A minibinder against the Nocardia RNA polymerase beta subunit

The target was DNA-directed RNA polymerase subunit beta from Nocardia, possibly a single domain of it: MNHVAAGNGVDTPASRCTFYRETCGLPAVVTSTGRISVAARVVWAIRVSASVGHSVRQDLRNRWRVEGPIVSHPRSATWSFLVEPDVPLSPSLIGPLFRANVAVHRDGAEIALPSPADRPFTARHWVVAPRDKFRPSGSVVLAAISRCLPGRGIDLRLIDTEWRGA

The starting design was a helical minibinder of 67 residues: MTQEEIVRRIREAKDFEELKEILAEAERLEAQGKYSFNWAQFYEAAAEFAAAHDEDPKYLQEIDALF

Structure prediction before any mutation:
Amino acid sequence: MNHVAAGNGVDTPASRCTFYRETCGLPAVVTSTGRISVAARVVWAIRVSASVGHSVRQDLRNRWRVEGPIVSHPRSATWSFLVEPDVPLSPSLIGPLFRANVAVHRDGAEIALPSPADRPFTARHWVVAPRDKFRPSGSVVLAAISRCLPGRGIDLRLIDTEWRGA
Amino acid sequence: MTQEEIVRRIREAKDFEELKEILAEAERLEAQGKYSFNWAQFYEAAAEFAAAHDEDPKYLQEIDALF
Repeated sequence: MNHVAAGNGVDTPASRCTFYRETCGLPAVVTSTGRISVAARVVWAIRVSASVGHSVRQDLRNRWRVEGPIVSHPRSATWSFLVEPDVPLSPSLIGPLFRANVAVHRDGAEIALPSPADRPFTARHWVVAPRDKFRPSGSVVLAAISRCLPGRGIDLRLIDTEWRGA
Repeated sequence: MTQEEIVRRIREAKDFEELKEILAEAERLEAQGKYSFNWAQFYEAAAEFAAAHDEDPKYLQEIDALF
């Protein structure tokens, strides 16, 4: 196997997947088409529109000076924040999150990761690339999302109440 | 097959397996080099599919993985 360190080496779906697994703690697999994905078990993803994602990234930097891995999905104009799975999602939160276009990938759901086999103009890419196994708290990221959502149509206090009181 | 035809097929898909087949076909057509589709329209149609079958939020998760 041509294992390639970051930098100038040959980058294949297999070598990229090895980097994700061994360095980034992402138990990723290569599919038959060369796509790379990870089942949402030891890592979750929270996926938002790219415009909200820009605001969330800035909020996390400003408040915490912390950046976890962020994937851009050009085909949907969305970003996925890779997080630790520490958010207890009650049924009462599912509707509000869905209506806010906030998707939480969990319970084995597929998280798509950048692959060198992705088609050039719609290829996934890292907005923030993983360098080690670090991932921020899912609850921290979701709180940032709630602060950055347009304030219309969603009652963010219900989300906070469910997390704190329930 | 045109952009509009694929969008229509996504909206009219009977289940998630048919949706995946439609998207796989669009992928193959693009790979031939003769087509350049607007995937954002496919995503919007797929999100409408999820809403119409929205007794289980896993459809949204599965659709997002395809995009």

The site on the target was rich in arginines, including R35, R47, R75, R106, R119 and R124, with a more hydrophobic patch at I94, F98 and A103. Helix 2 of the binder presented acidic side chains to target R75 and R119, helix 3 ran from R75 toward F98, and helix 4 lay along target R47, H105 and E110. All structures and outcomes were computed, so statements about binding describe the quality of a modelled interface and rest on no experiment.

1. The first round combined E to K at position 27, A to L at position 31 and Y to F at position 43, and the variant ranked far lower than the start. It could not be placed reliably on the target. Binder E27 had formed a salt bridge with target R75, while A31 had grazed R119 and Y43 had rested on S76. Charge repulsion from the new lysine was a plausible cause, though the edits were not separated.

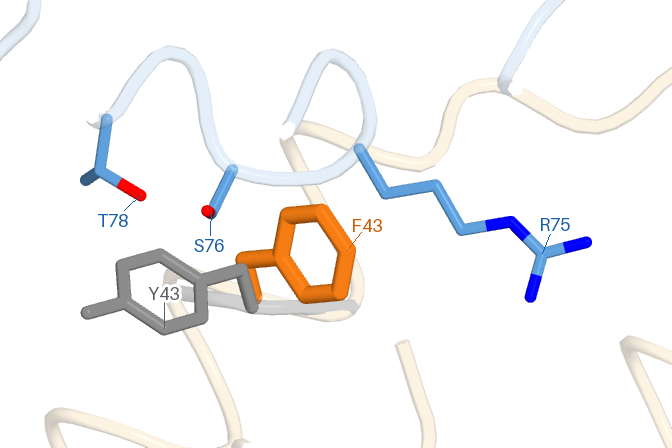
Y to F at position 43, overlaid on the earlier pose, with the old side chain gray, the new one orange and target R75, S76 and T78 blue. In every panel, a dashed line is a polar contact in that particular model; a bond that most other predictions lack is treated as absent in the text.

2. With D to L at position 64, predicted binding was essentially unchanged, and the start remained the current lead. Leucine kept the aspartate's contacts with target R47 and H105, including a backbone hydrogen bond to R47 that required no particular side chain. The charge appeared dispensable at this stage.

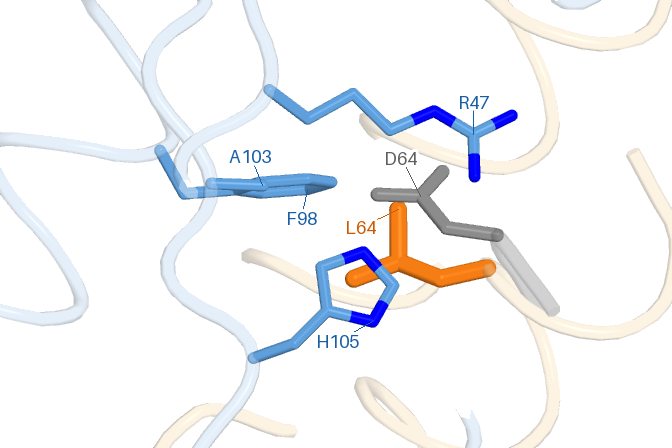
D to L at position 64, near target R47, F98, A103 and H105.

3. E to D at position 27 and L to K at position 60 together gave a better predicted binder, which became the current lead. The shorter acid on helix 2 kept the salt bridge to target R75 and added one to R119. On helix 4, lysine retained the leucine's contact with target A103 but left F98. The extra charge pairing may have helped, but neither edit was tested alone.

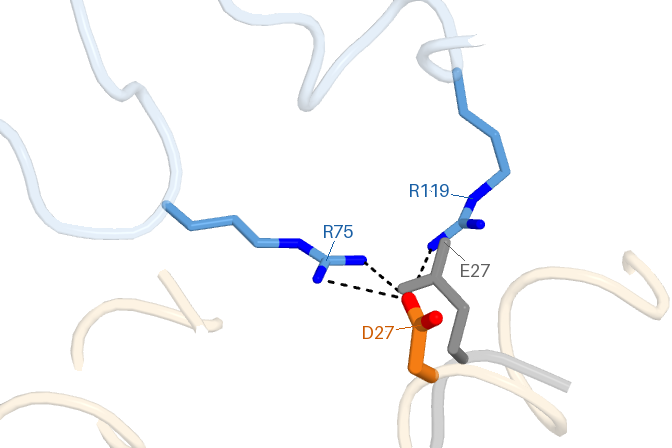
E to D at position 27, with target R75 and R119.

4. Y to R at position 43, paired with D to P at position 54, was predicted to weaken binding greatly. No dependable complex emerged. Binder Y43 had lain against target S76 and T78, whereas D54 had no consistent partner. An arginine facing a basic surface or a proline constraining the loop could each have been responsible.

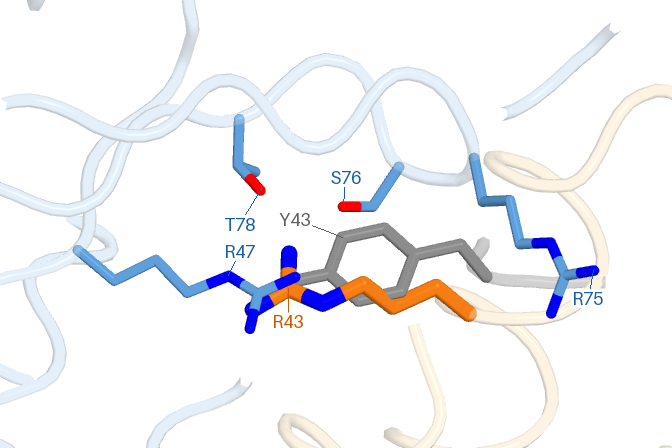
Y to R at position 43, near target R47, R75, S76 and T78.

5. The next round made W to D at position 39, Y to H at position 43 and K to W at position 60, and predicted binding was sharply reduced. The old residues had contacted target R75, the S76 and T78 pair, and A103, respectively. The variant's placement was uncertain, so the loss of aromatic surface on helix 3 could not be distinguished from crowding on helix 4.

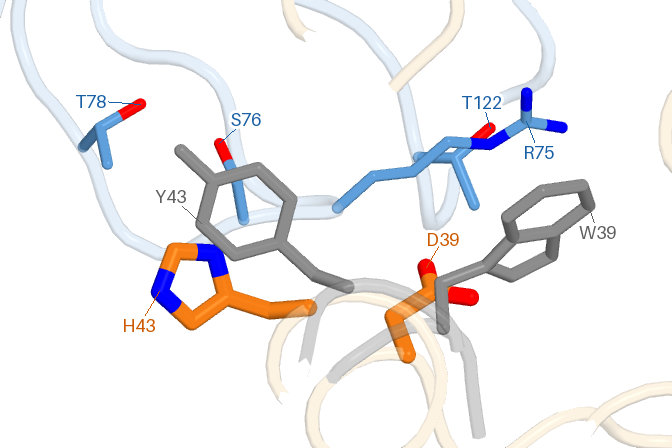
Y to H at position 43 and W to D at position 39, overlaid on the earlier pose beside target R75, S76, T78 and T122.

6. A variant with A to E at position 31 and D to L at position 64 ranked lower. The glutamate touched target R119 as alanine had, without forming a salt bridge. Leucine stayed against target R47 and H105 but could not supply the hydrogen bond to H105 that aspartate made in the current lead, a possible contributor to the decline.

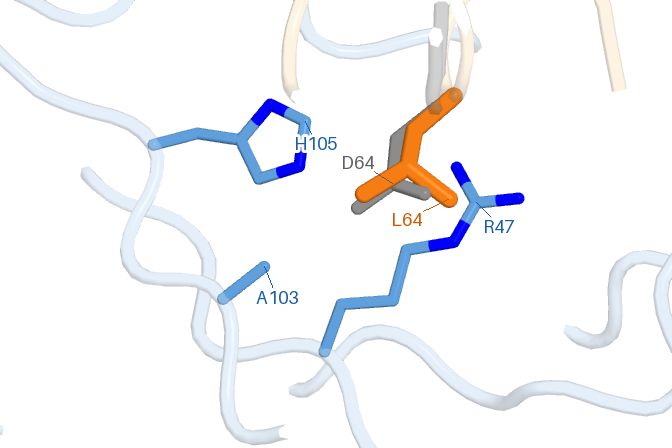
D to L at position 64, beside target R47, A103 and H105.

7. A to S at position 50 left predicted binding about the same and was not kept. The alanine on helix 3 had no regular partner, and serine only brushed target F98. A new salt bridge from binder E55 to target R99 brought no evident benefit.

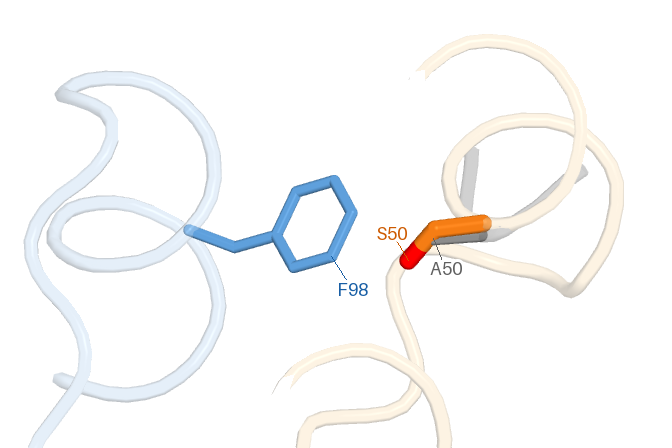
A to S at position 50, with target F98.

8. E to S at position 4 and Y to A at position 43 ranked about level with the current lead, which was retained. Position 4 stayed outside the interface, and alanine gave up the tyrosine's contacts with target S76 and T78. Salt bridges to target R119 also disappeared, but new backbone hydrogen bonds involving target R75, R106 and R124 may have compensated.

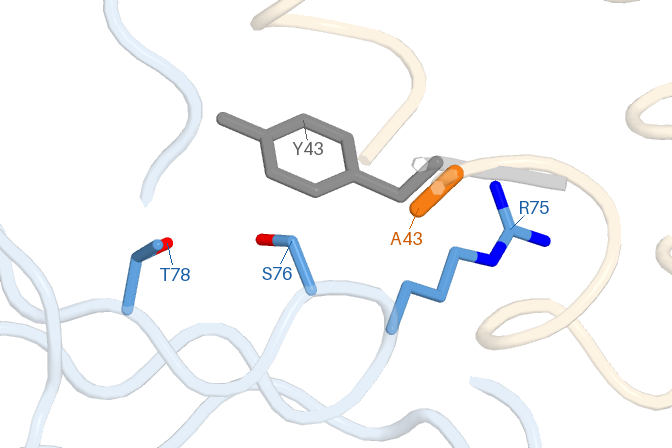
Y to A at position 43, near target R75, S76 and T78.

9. D to Q at position 64 produced a poorer predicted binder. Glutamine preserved the hydrogen bonds to target R47 and H105 but no longer lay closely against H105, and binder K60 lost contact with target A103. The longer polar side chain perhaps fitted this space less well.

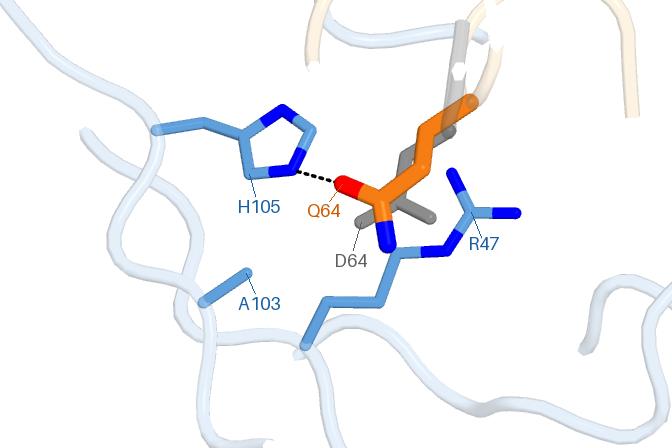
D to Q at position 64, among target R47, A103 and H105.

10. After A to Y at position 51 and F to H at position 67, predicted binding was greatly reduced. The binder had no well-defined position on the target. Its small A51 had sat against target F98, and its terminal F67 against R75. Added bulk at the former site or a more polar ring at the latter might have disrupted the fit.

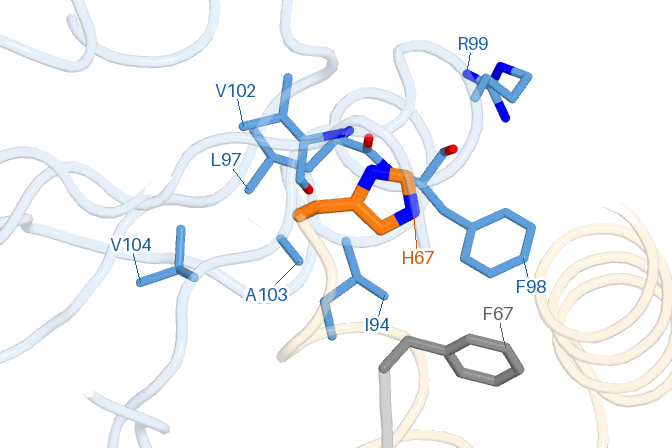
F to H at position 67, overlaid on the earlier pose, with target residues including I94, F98 and V104.

11. The single edit F to G at position 67 ranked far lower, and no bound arrangement could be trusted. Phenylalanine had contacted target R75 and made a backbone hydrogen bond to R124. Since glycine could offer the same backbone groups, the likely cause was the missing ring, perhaps together with a more flexible terminus.

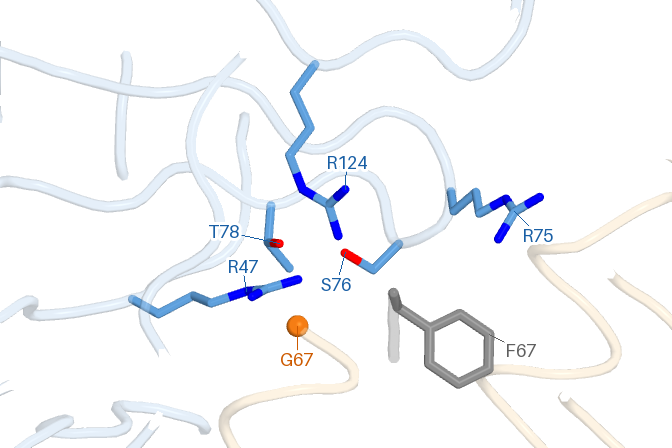
F to G at position 67, overlaid on the earlier pose near target R47, R75, S76, T78 and R124.

12. P to Q at position 57 was predicted to strengthen binding and was carried forward. In the preceding lead, this loop proline had made no lasting contact. Glutamine lay against target F98 and hydrogen-bonded to the backbone of V102 and V104, while neighbouring binder D56 gained a salt bridge with target R106. An amide can both donate and accept hydrogen bonds, which probably suited this exposed backbone.

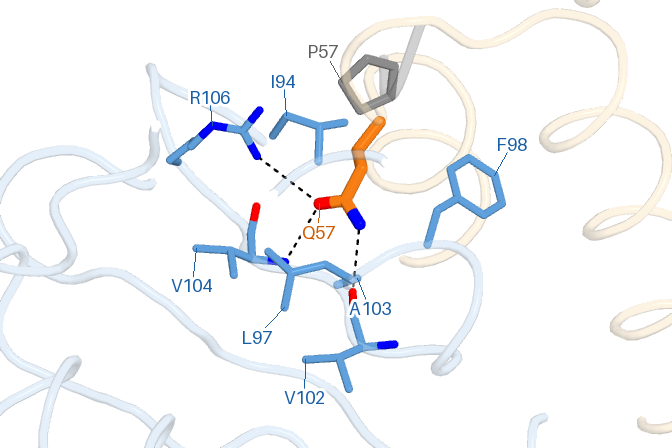
P to Q at position 57, with target residues including F98, V102, V104 and R106.

13. D to Y at position 64 gave a much poorer predicted binder. Tyrosine touched target R47, A103 and H105, but forfeited the salt bridge that aspartate now made with R47 and the hydrogen bonds to R47 and H105. Helix 3 also lost contacts with target R75 and T78, suggesting that the large ring disturbed the binder's seating.

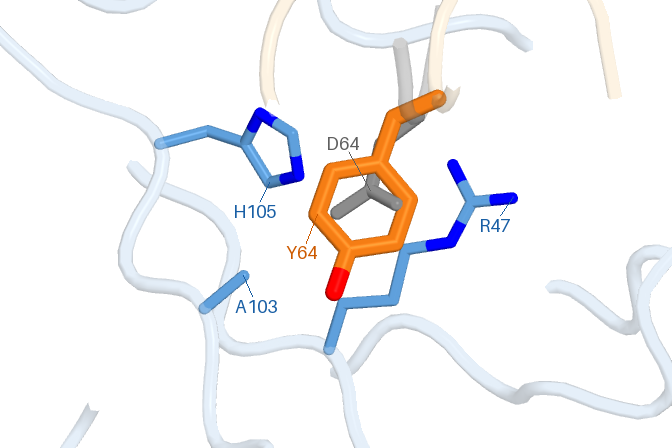
D to Y at position 64, beside target R47, A103 and H105.

14. This round combined I to V at position 22, K to Q at position 60 and Q to L at position 61. Predicted binding was improved, and all three entered the current lead. Position 22 remained outside the interface, while position 60 exchanged contact with target A103 for a glancing one with R47. Leucine at position 61 kept the contacts with target H105 and A109, plausible partners for a nonpolar side chain, but lost a hydrogen bond to the R106 backbone. Binder Y43 gained a hydrogen bond to target R47. No single edit could be credited.

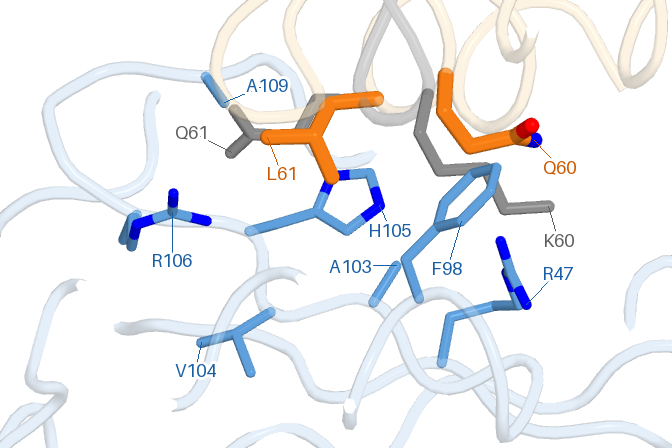
Q to L at position 61 and K to Q at position 60, with target residues including R47, A103, H105 and A109.

15. With A to Y at position 31 and Y to A at position 43, the design ranked far lower. The new tyrosine leaned on target R119, and binder E30 lost its salt bridge there. Position 43 lost its contacts with target R47, S76 and T78. Alanine had been tolerated there in round 8, so either Y43 had become more important or the accompanying edit contributed.

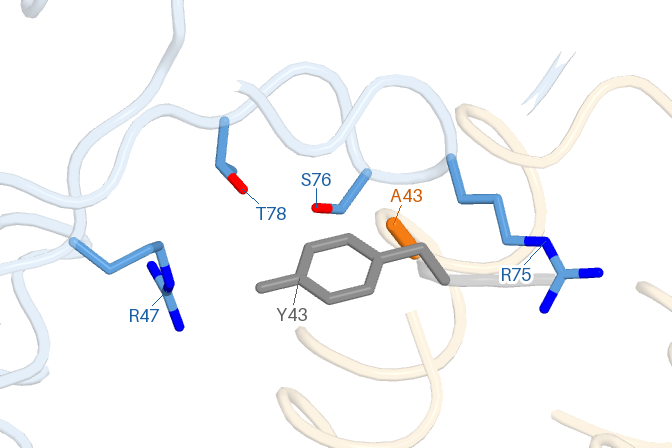
Y to A at position 43, near target R47, R75, S76 and T78.

16. A to Y at position 31, this time with A to K at position 65, was predicted to weaken binding. Tyrosine again met target R119, and the bridge from binder E30 again disappeared. Lysine remained against target E110 without forming a salt bridge, and the alanine's backbone hydrogen bond to target R35 was lost. Either edit could have contributed.

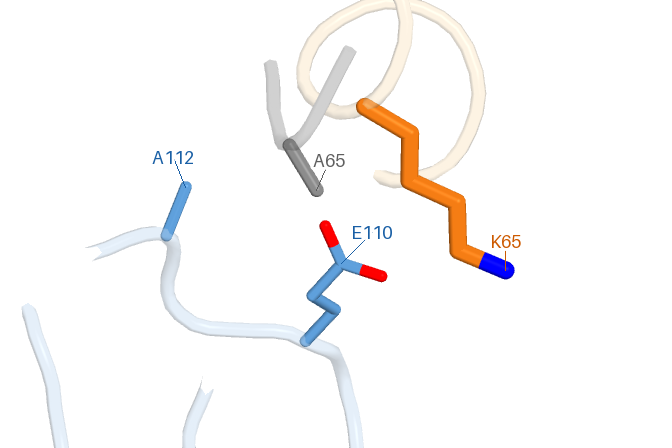
A to K at position 65, with target E110 and A112.

17. A to K at position 51 and D to N at position 64 left predicted binding essentially unchanged and were not adopted. Lysine maintained contact with target F98 and added a hydrogen bond to N101. Asparagine, similar in size to aspartate, traded the salt bridge with target R47 for a backbone hydrogen bond to it and a hydrogen bond to H105. Gains and losses seemed to balance.

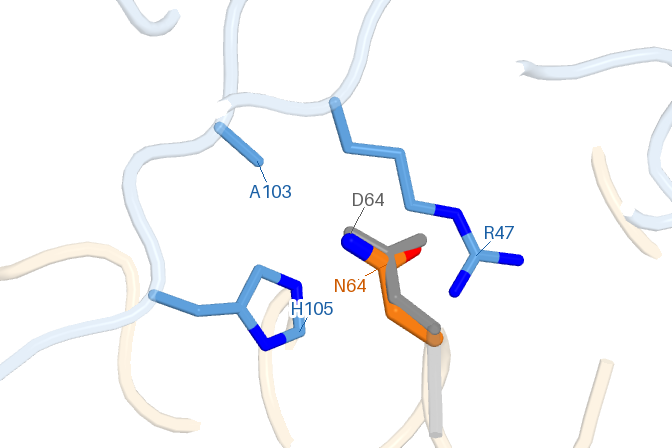
D to N at position 64, among target R47, A103 and H105.

18. W to Y at position 39, A to R at position 40 and F to E at position 67 yielded a far poorer predicted binder, with no credible docked arrangement. All three original residues had bordered target R75, A40 only lightly. Removing aromatic surface around that arginine while adding a positive charge nearby was a plausible explanation.

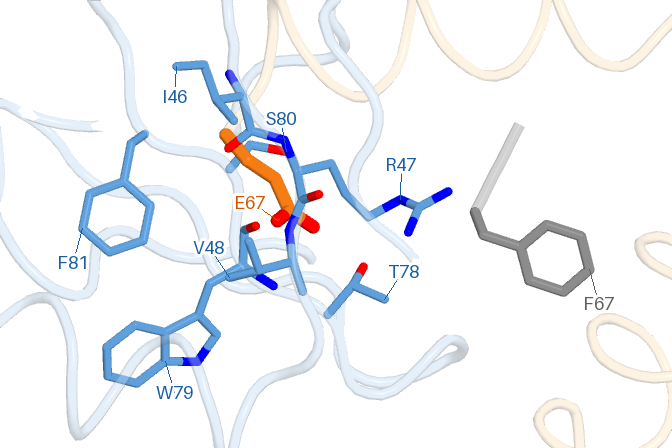
F to E at position 67, overlaid on the earlier pose, with target residues including R47, T78 and W79.

19. A to K at position 65, made alone, ranked far lower. Lysine kept both the contact with target E110 and the backbone hydrogen bond to R35. Elsewhere, binder Y43 lost its hydrogen bond to target R47 and binder L61 left target A109, while other hydrogen bonds formed. These contacts did not explain why the decline exceeded that of round 16.

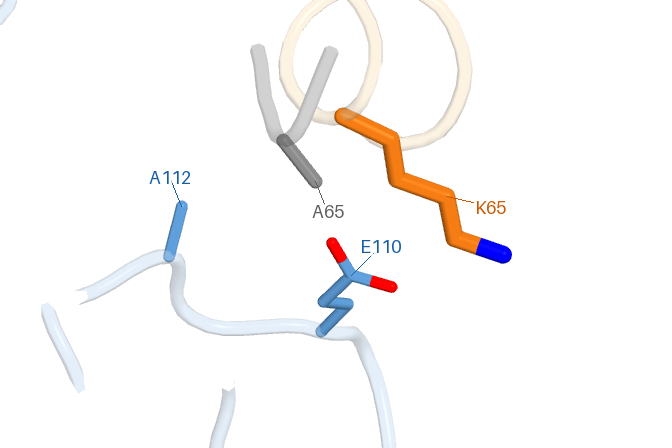
A to K at position 65, beside target E110 and A112.

The best design was that of round 14, which ranked far higher than the start and carried V22, D27, Q57, Q60 and L61: MTQEEIVRRIREAKDFEELKEVLAEADRLEAQGKYSFNWAQFYEAAAEFAAAHDEDQKYQLEIDALF

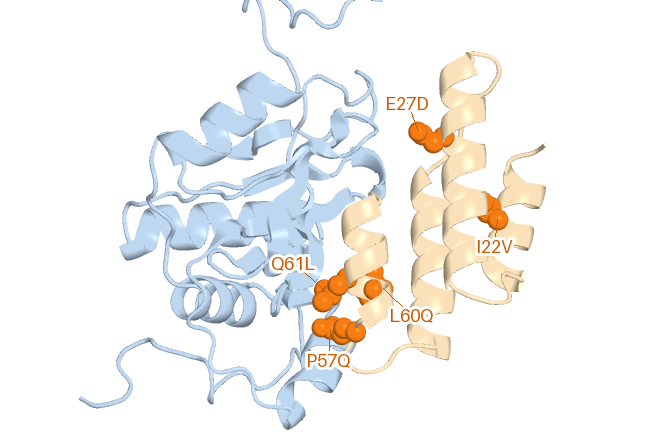
The final complex, with the target pale blue, the binder pale orange and side chains that differ from the start as orange spheres.

The predictions favored a binder that met the target's arginines with both acids and aromatic rings. Binder D27 and E30 paired with target R75 and R119, and binder D56 with target R106, while binder W39 and F67 lay against target R75. The ring at position 67 had the clearest support from a single edit. Binder Y43, against target R47, S76 and T78, seemed worth keeping, although its importance may have depended on context.

Along the rest of the site, the predictions favored glutamine at position 57 to reach the target backbone near V102. They accommodated alanine at position 51 against target F98 and, as part of a combined edit, leucine at position 61 against target H105 and A109. Position 64 suited a compact residue such as aspartate, with asparagine or leucine tolerated in some settings. The choices to avoid were glutamine or tyrosine at position 64, lysine in place of the small alanine at position 65, and loss of the terminal phenylalanine. Positive charges at positions 27, 40 and 43 also appeared unfavorable, though they were tried only alongside other edits.